An isoleucine on one of the target's helices stood out at the binding site, ringed by side chains from the second and third helices of an 87-residue minibinder. The target was a DUF4468 domain-containing protein from Parapedobacter. All structures and effects on binding described here were computed, and none was measured in a laboratory.

Target sequence: MVDLVVMFVAGMAIGHGNPLKDDVGYDGGQFSVDQRGKFVVYHSEILPTEVSFSDVQVQLNAFLISRGNETELKGATRLESKGRVSMKKHAGIGNHVAGDIHYTLVVEDKDEELNYWFTDLTYQPYRNDRYGKRVKATASPIPLERQTSKINEHVWKKQKTYAYEAIDEMAGQVLTQLKAAGKPKVIITRMEE

Starting binder: HLSLAEQFRRNLEILEQFLEQFRELRRNGGAGTPYSLEYIDDVIEILEEYIAKAKGYEDEEDEEIIERIVEDQREIIEELRQLMARQ

Computed backbone of the complex, before any changes:
């Protein structure tokens, strides 16, 4: 689909290697790709001027802790948080029946914008053992940027789509927390009986 | 010793044999394998596309191109052997 006339011009670099093989090693599908070739899901928000990064940190840290994330401040205006999300849709290679996406969330207040993005995206597959118990299918999570074999190309493309959907849902939850930052807490007054 | 063209044709035959093996797995519901039917269907689709594309080079005379195709065929065949060995 994307094998246009431009691709044979780029062939002076790699396109003449194997005519049966696609040369788009950095195709992230729905993911953006940064200058180091890493997949990212990037968002930017403008918060009210009265909302400080400290307000954002307080709100996000409570949420991220509730998810079991490991969160670290990296200076006065940056937060990094490692976490994972379970995939709701899953296209397993071979006998893989489920998976998690591990991520690093970065939140940074810069140039009058609050930027947040997900990167270092890895996939932890699971399989069933002979007793039907779910176990990790790999010793280490697999980077989403990893090249896959030709045989698994279709499954892996679907898997990256489902991974994007999982991360995008998480990004929506982060946005909800950002919109709540700096607001007075709702005071719940018990009704007297 | 097989020429490059003969290796290409032999590898195509092996790929078509694997395609038929996966079609039979599909027909029997994946019996004896840990593979889902969805995965088997994806492998079949890829094999069909790969074989069709490779057949377009049956009369290719550029030895460098054919040699690269033959190398790619070998990698895929080895992968298929590993998949079938794990059933």
């Amino acid at each position: 689909m994307v094998d246009l006339v431009v691709m044979f011009v780029a062939g002076m670099a790699i396109g003449h290697g194997n005519p049966l093989k696609d040369d788009v090693g950095y195709d992230g599908g729905q993911f953006s790709v940064d200058q180091r070739g890493k997949f990212v899901v990037y968002h930017s928000e403008i918060l009210p001027t009265e909302v400080s990064f400290s307000d954002v940190q307080v709100q996000l840290n409570a949420f991220l802790i509730s998810r079991g994330n490991e969160t670290e401040l990296k200076g006065a205006t940056r937060l990094e948080s490692k976490g994972r999300v379970s995939m709701k849709k899953h296209a397993g290679i071979g006998n893989h029946v489920a998976g998690d996406i591990h991520y690093t969330l970065v939140v940074e207040d810069k140039d009058e914008e609050l930027n947040y993005w997900f990167t270092d995206l890895t996939y932890q597959p699971y399989r069933n053992d002979r007793y039907g118990k779910r176990v990790k299918a790999t010793a280490s999570p697999i980077p989403l940027e990893r090249q896959t074999s030709k045989i698994n190309e279709h499954v892996w493309k679907k898997q990256k789509t489902y991974a994007y959907e999982a991360i995008d849902e998480m990004a929506g939850q982060v946005l909800t927390q950002l919109k709540a930052a700096g607001k007075p807490k709702v005071i719940i007054t018990r009704m007297e009986e | 010793h097989l020429s490059l063209a003969e290796q290409f044709r032999r590898n195509l035959e092996i790929l078509e044999q694997f395609l038929e093996q996966f079609r039979e797995l599909r027909r029997n519901g994946g019996a004896g394998t840990p593979y889902s039917l969805e995965y088997i269907d994806d492998v079949i689709e890829i094999l069909e596309e790969y074989i069709a594309k490779a057949k377009g080079y049956e009369d290719e005379e550029d030895e460098e191109i054919i040699e690269r195709i033959v190398e790619d065929q070998r990698e895929i065949i080895e992968e298929l052997r590993q998949l079938m060995a794990r059933q």

That isoleucine, I151, shared a helical patch of the target with K150, H154, V155 and K158. Target loops around L20 and G94 completed the site. Each round mutated the baseline, meaning the best binder so far.

## Round 1

The binder with I to F at position 46 was predicted to bind far more avidly than the starting design. On helix 2, I46 had rested against target K150, I151 and H154, whereas F46 rested against I151. Binder K53 also traded a hydrogen bond to the backbone of target P19 for a salt bridge with target D22. The larger ring may have filled the space beside the target isoleucine better, though the contacts alone did not explain the gain. This variant became the baseline.

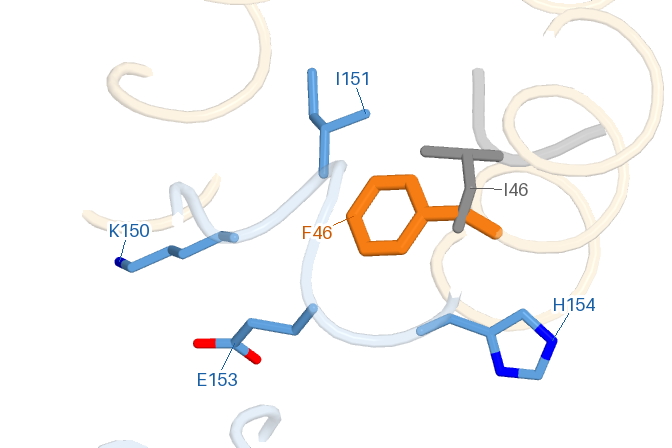
I to F at position 46, with the old side chain gray, the new one orange, and target K150, I151, E153 and H154 blue. Dashes in these pictures mark polar contacts in a single prediction; the text goes by what most predictions agree on, which may be fewer bonds.

## Round 2

Following K to W at position 53 and E to D at position 79, the target was expected to be bound far worse than by the baseline. Binder K53 had engaged target L20 and D22, while E79, on helix 3, had hydrogen-bonded to the backbone of target I151. The variant could not be placed reliably. Either the lost positive charge or the shorter acid might have been responsible, and neither mutation was kept.

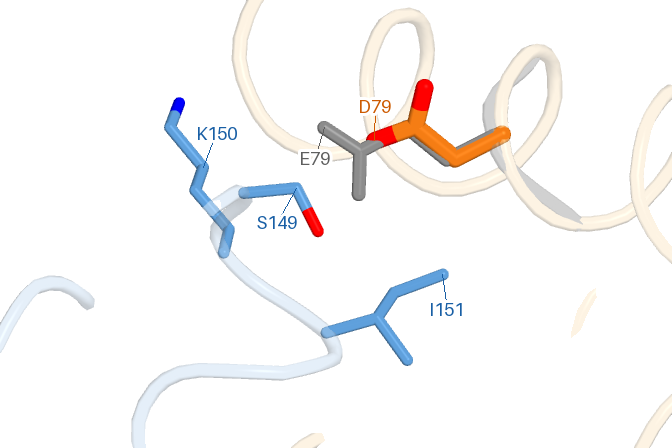
E to D at position 79, laid onto the baseline pose beside target S149, K150 and I151.

## Round 3

P to S at position 34 with K to R at position 53 was flagged for a predicted affinity gain. In the binder's loop, P34 had grazed target G94 and N95, and S34 grazed only the latter. Binder R53 kept the lysine's hydrogen bond to the backbone of target L20, but lost the packing there and the salt bridge to target D22. These contacts offered no clear reason for the gain, and neither mutation could be credited alone. Both were carried forward.

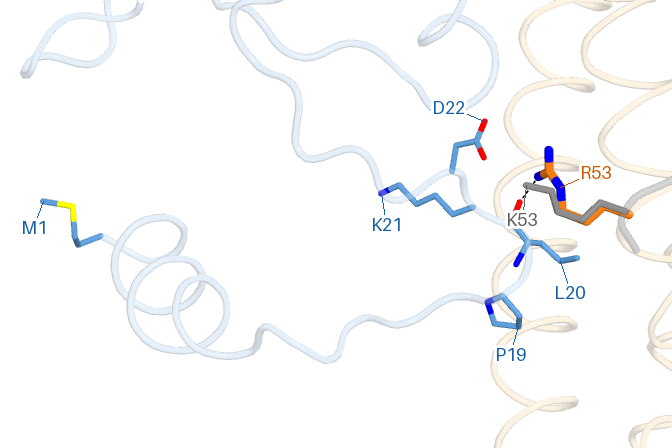
K to R at position 53, with target P19, L20, K21 and D22.

## Round 4

With R to F at position 53 and R to E at position 68, the modelled complex held together far less tightly than the baseline. Binder R53 had hydrogen-bonded to the backbone of target L20, and R68, on helix 3, had brushed target G17. No dependable arrangement emerged. Phenylalanine could not supply that side-chain bond, and the pair made the binder more negative, either of which may have mattered. Both were dropped.

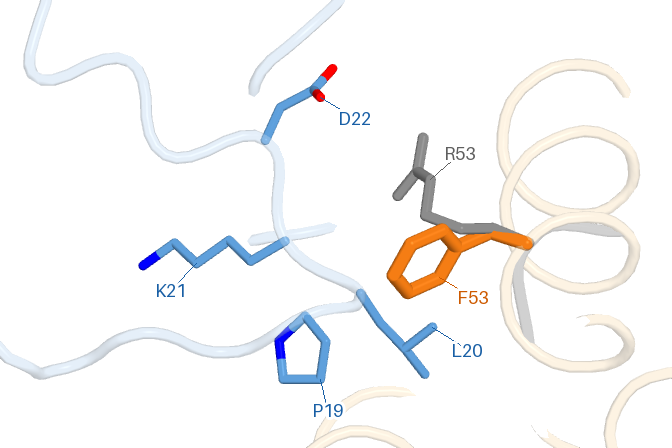
R to F at position 53, overlaid on the baseline pose near target P19, L20, K21 and D22.

## Round 5

The binder with R to E at position 53 was predicted to bind far less avidly than the baseline. E53 lay against target L20 without the arginine's backbone hydrogen bond, and binder V43 gained contact with target I151. Glutamate could not donate that bond and may have been repelled by target D22, suggesting that this loop preferred a basic partner. R53 stayed.

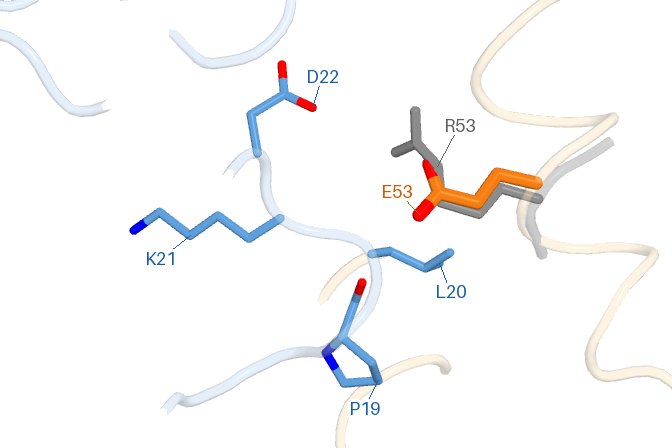
R to E at position 53, beside target P19, L20, K21 and D22.

## Round 6

After R to L at position 68, the target was expected to be bound much worse than by the baseline. Binder R68 had only skimmed target G17, yet the leucine variant had no trustworthy placement. So light a contact did not explain the loss, although the arginine's charge or polarity may have contributed. The baseline stood.

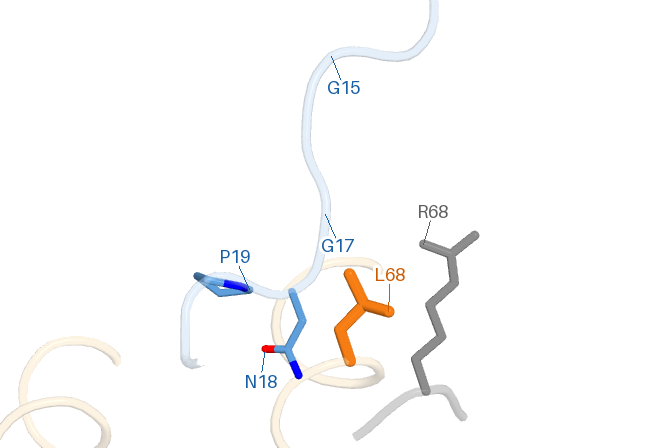
R to L at position 68, with target G15, G17, N18 and P19.

## Round 7

R to L at position 53 with L to Y at position 80 drew a flag for a large predicted affinity loss. Binder R53 had bonded to the backbone of target L20, and L80, on helix 3, had leaned on target I151. How the variant would sit was left uncertain. A missing hydrogen bond and crowding by tyrosine were both plausible causes, but could not be separated. Neither mutation was retained.

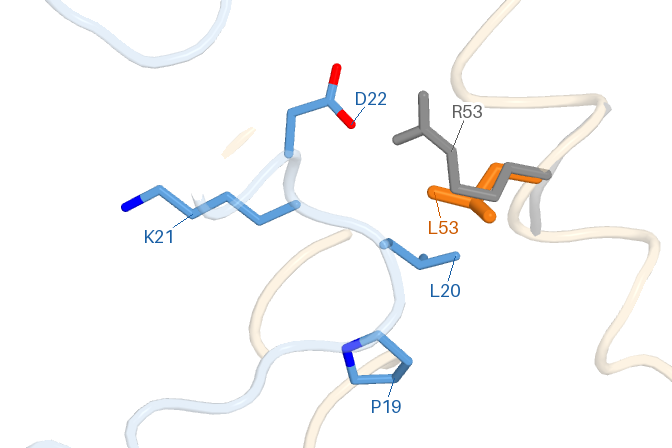
R to L at position 53, superposed on the baseline pose by target P19, L20, K21 and D22.

## Round 8

The complex carrying E to Y at position 79 was computed to be far less tight than the baseline. Binder E79 had nestled against target I151 and hydrogen-bonded to its backbone, while the tyrosine variant gave no credible binding geometry. A bulky, neutral ring probably could not reproduce the carboxylate's fit, and the aspartate in round 2 was compatible with reach mattering too. E79 remained.

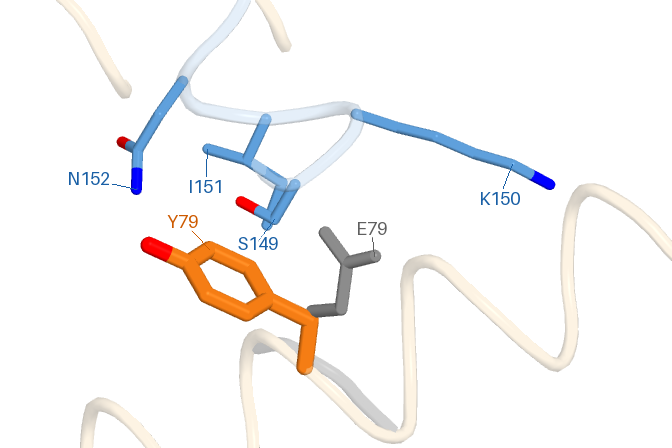
E to Y at position 79, laid onto the baseline pose with target S149, K150, I151 and N152.

## Round 9

The binder with R to Y at position 68 and I to F at position 76 was predicted to bind much less avidly than the baseline. On helix 3, R68 had lightly met target G17, and I76 had sat against target K150 and I151. The new contacts could not be assigned with confidence. Replacing R68 had been costly by itself in round 6, so the effect of F76 remained unknown. Both mutations were discarded.

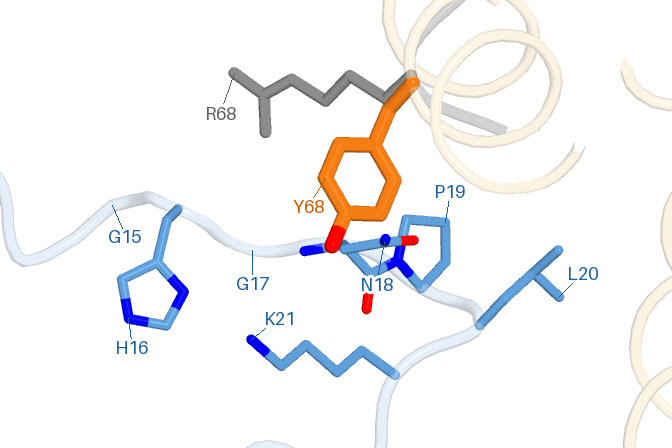
R to Y at position 68, overlaid on the baseline pose along target G15 through K21.

## Round 10

Following Y to L at position 35, the target was expected to be bound about as well as by the baseline. Both side chains lay against target G94 from the binder's loop, suggesting that the aromatic ring was dispensable. Elsewhere, binder E75 and E79 picked up contacts with target K150 and S149, respectively, while binder L83 lost touch with target I151. The baseline kept Y35.

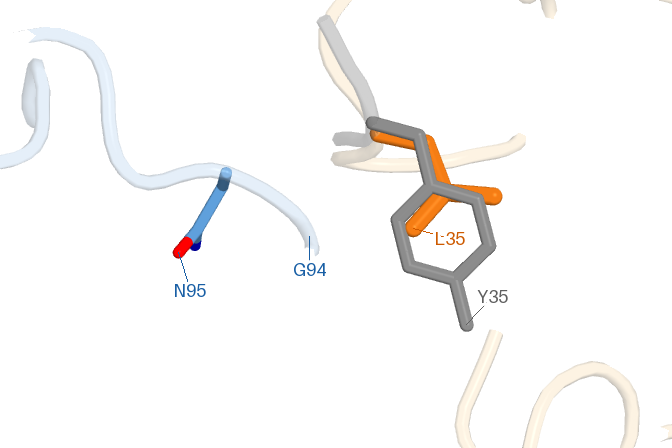
Y to L at position 35, next to target G94 and N95.

## Round 11

Y to A at position 35 with D to P at position 72 was flagged for a large loss in predicted affinity. Binder A35 still met target G94. On helix 3, D72 had made a hydrogen bond to target N18 and a salt bridge to target K150, but P72 scarcely reached either. New contacts from binder V43 to target I151 and binder E79 to target S149 did not compensate. Lost polar bonds and proline's tendency to disrupt helices offered a likely explanation, though neither mutation was tested alone. Both were set aside.

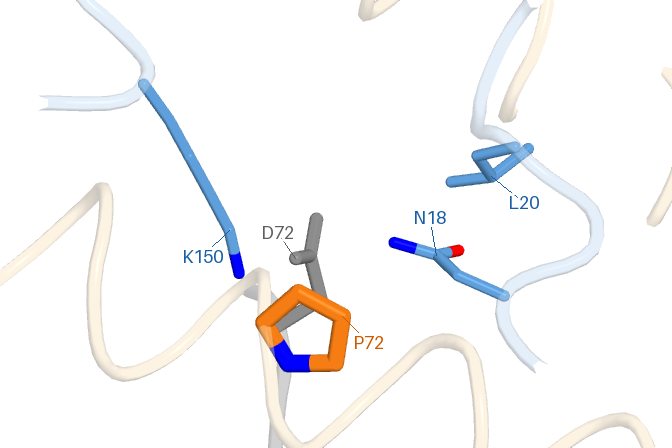
D to P at position 72, with target N18, L20 and K150.

## Round 12

With L to A at position 80, the modelled complex was tighter than the baseline. Binder L80 had pressed against target I151, which A80 hardly reached. Meanwhile, binder V43 settled onto that isoleucine, and binder E45 gained packing with target H154 and a salt bridge to target K158. The smaller side chain may have let helix 2 seat more closely. This variant became the baseline.

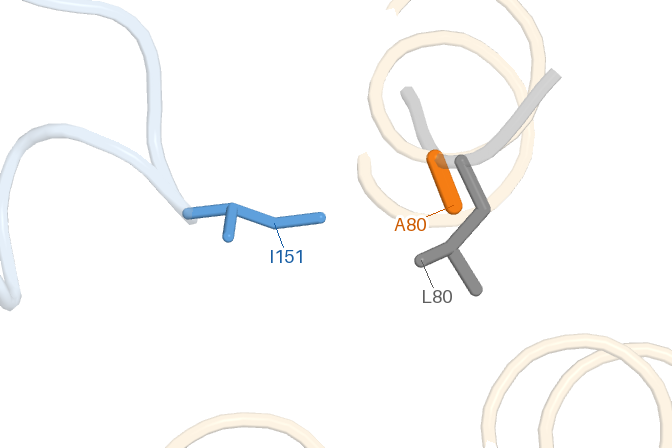
L to A at position 80, beside target I151.

## Round 13

The binder with F to I at position 46 and Y to F at position 50 was predicted to bind less avidly than the baseline. In the baseline, F46 had spanned target K150, I151 and H154, and I46 lost the lysine contact. One turn along helix 2, Y50 had touched target L20, whereas F50 met target K150. The decline agreed with round 1's preference for F46, but the role of the missing hydroxyl was unresolved. Neither mutation was kept.

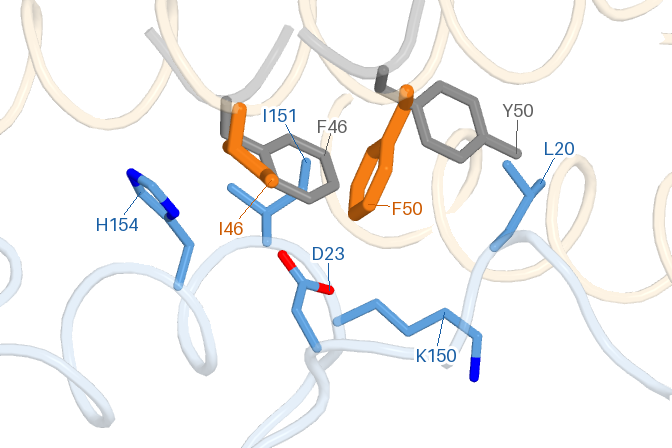
F to I at position 46 and Y to F at position 50, with target L20, D23, K150, I151 and H154.

## Round 14

After Y to N at position 39, the target was expected to be bound far worse than by the baseline. From helix 2, Y39 had fitted against target I93, G94, N152 and V155 and hydrogen-bonded to N152. The variant found no convincing position on the target. Asparagine, though polar, was probably too small to link the target's loop and helix. Y39 was retained.

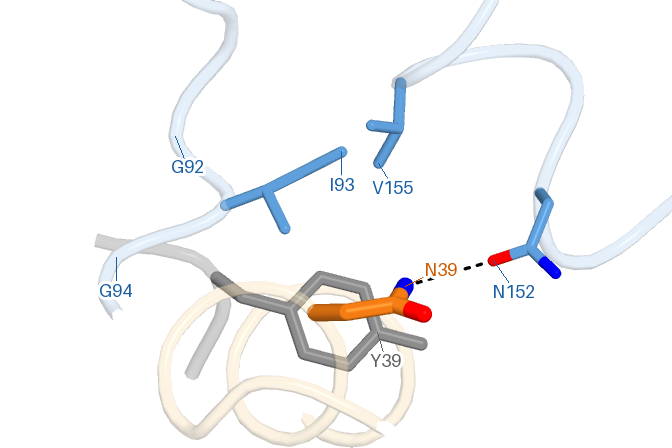
Y to N at position 39, among target G92, I93, G94, N152 and V155.

## Round 15

F to S at position 46 with I to M at position 69 raised a flag for a large predicted affinity loss. Binder S46 hydrogen-bonded to the backbone of target I151 and H154, but lost the ring's packing against target K150 and H154. On helix 3, I69 had covered target P19 and L20, and M69 kept only the latter. The binder shifted, bringing its L47 onto target I151 but breaking its S36 backbone bond to target G94 and the salt bridges from its E45 and D72. Reduced nonpolar packing at either position may have driven the shift. The baseline was unchanged.

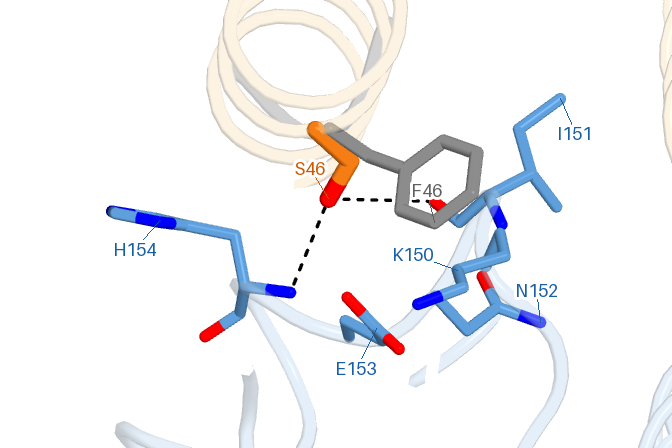
F to S at position 46, with the old binder laid onto the new pose beside target K150 through H154.

## The best design and the target's preferences

The best design came from round 12 and was predicted to bind far better than the start. It carried P to S at position 34, I to F at position 46, K to R at position 53 and L to A at position 80.

Final binder: HLSLAEQFRRNLEILEQFLEQFRELRRNGGAGTSYSLEYIDDVIEFLEEYIARAKGYEDEEDEEIIERIVEDQREIIEEARQLMARQ

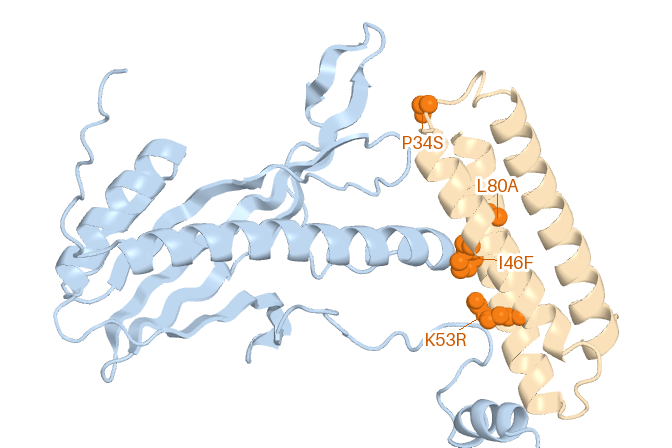
The whole final complex, with the target pale blue, the binder pale orange and the side chains that differ from the start as orange spheres.

The predictions favored a nonpolar cradle for target I151, formed by binder V43, F46, I76 and L83, with an aromatic ring at position 46 and a small side chain at 80. Binder Y39 supplied both bulk and a hydrogen bond between the target's helix and its G94 loop, while binder Y50, Y57 and I69 covered target L20. Binder position 35 accepted leucine as readily as tyrosine.

Around that core, the preferred design paired binder acids with target lysines, D42 and E45 with K158, and D72 and E75 with K150. The predictions also favored binder E79 for backbone hydrogen bonds and arginines at binder positions 53 and 68. They argued against glutamate at 53, leucine at 68, tyrosine at 79 and asparagine at 39 and, less certainly because these came in paired mutations, against serine at 46 and proline at 72.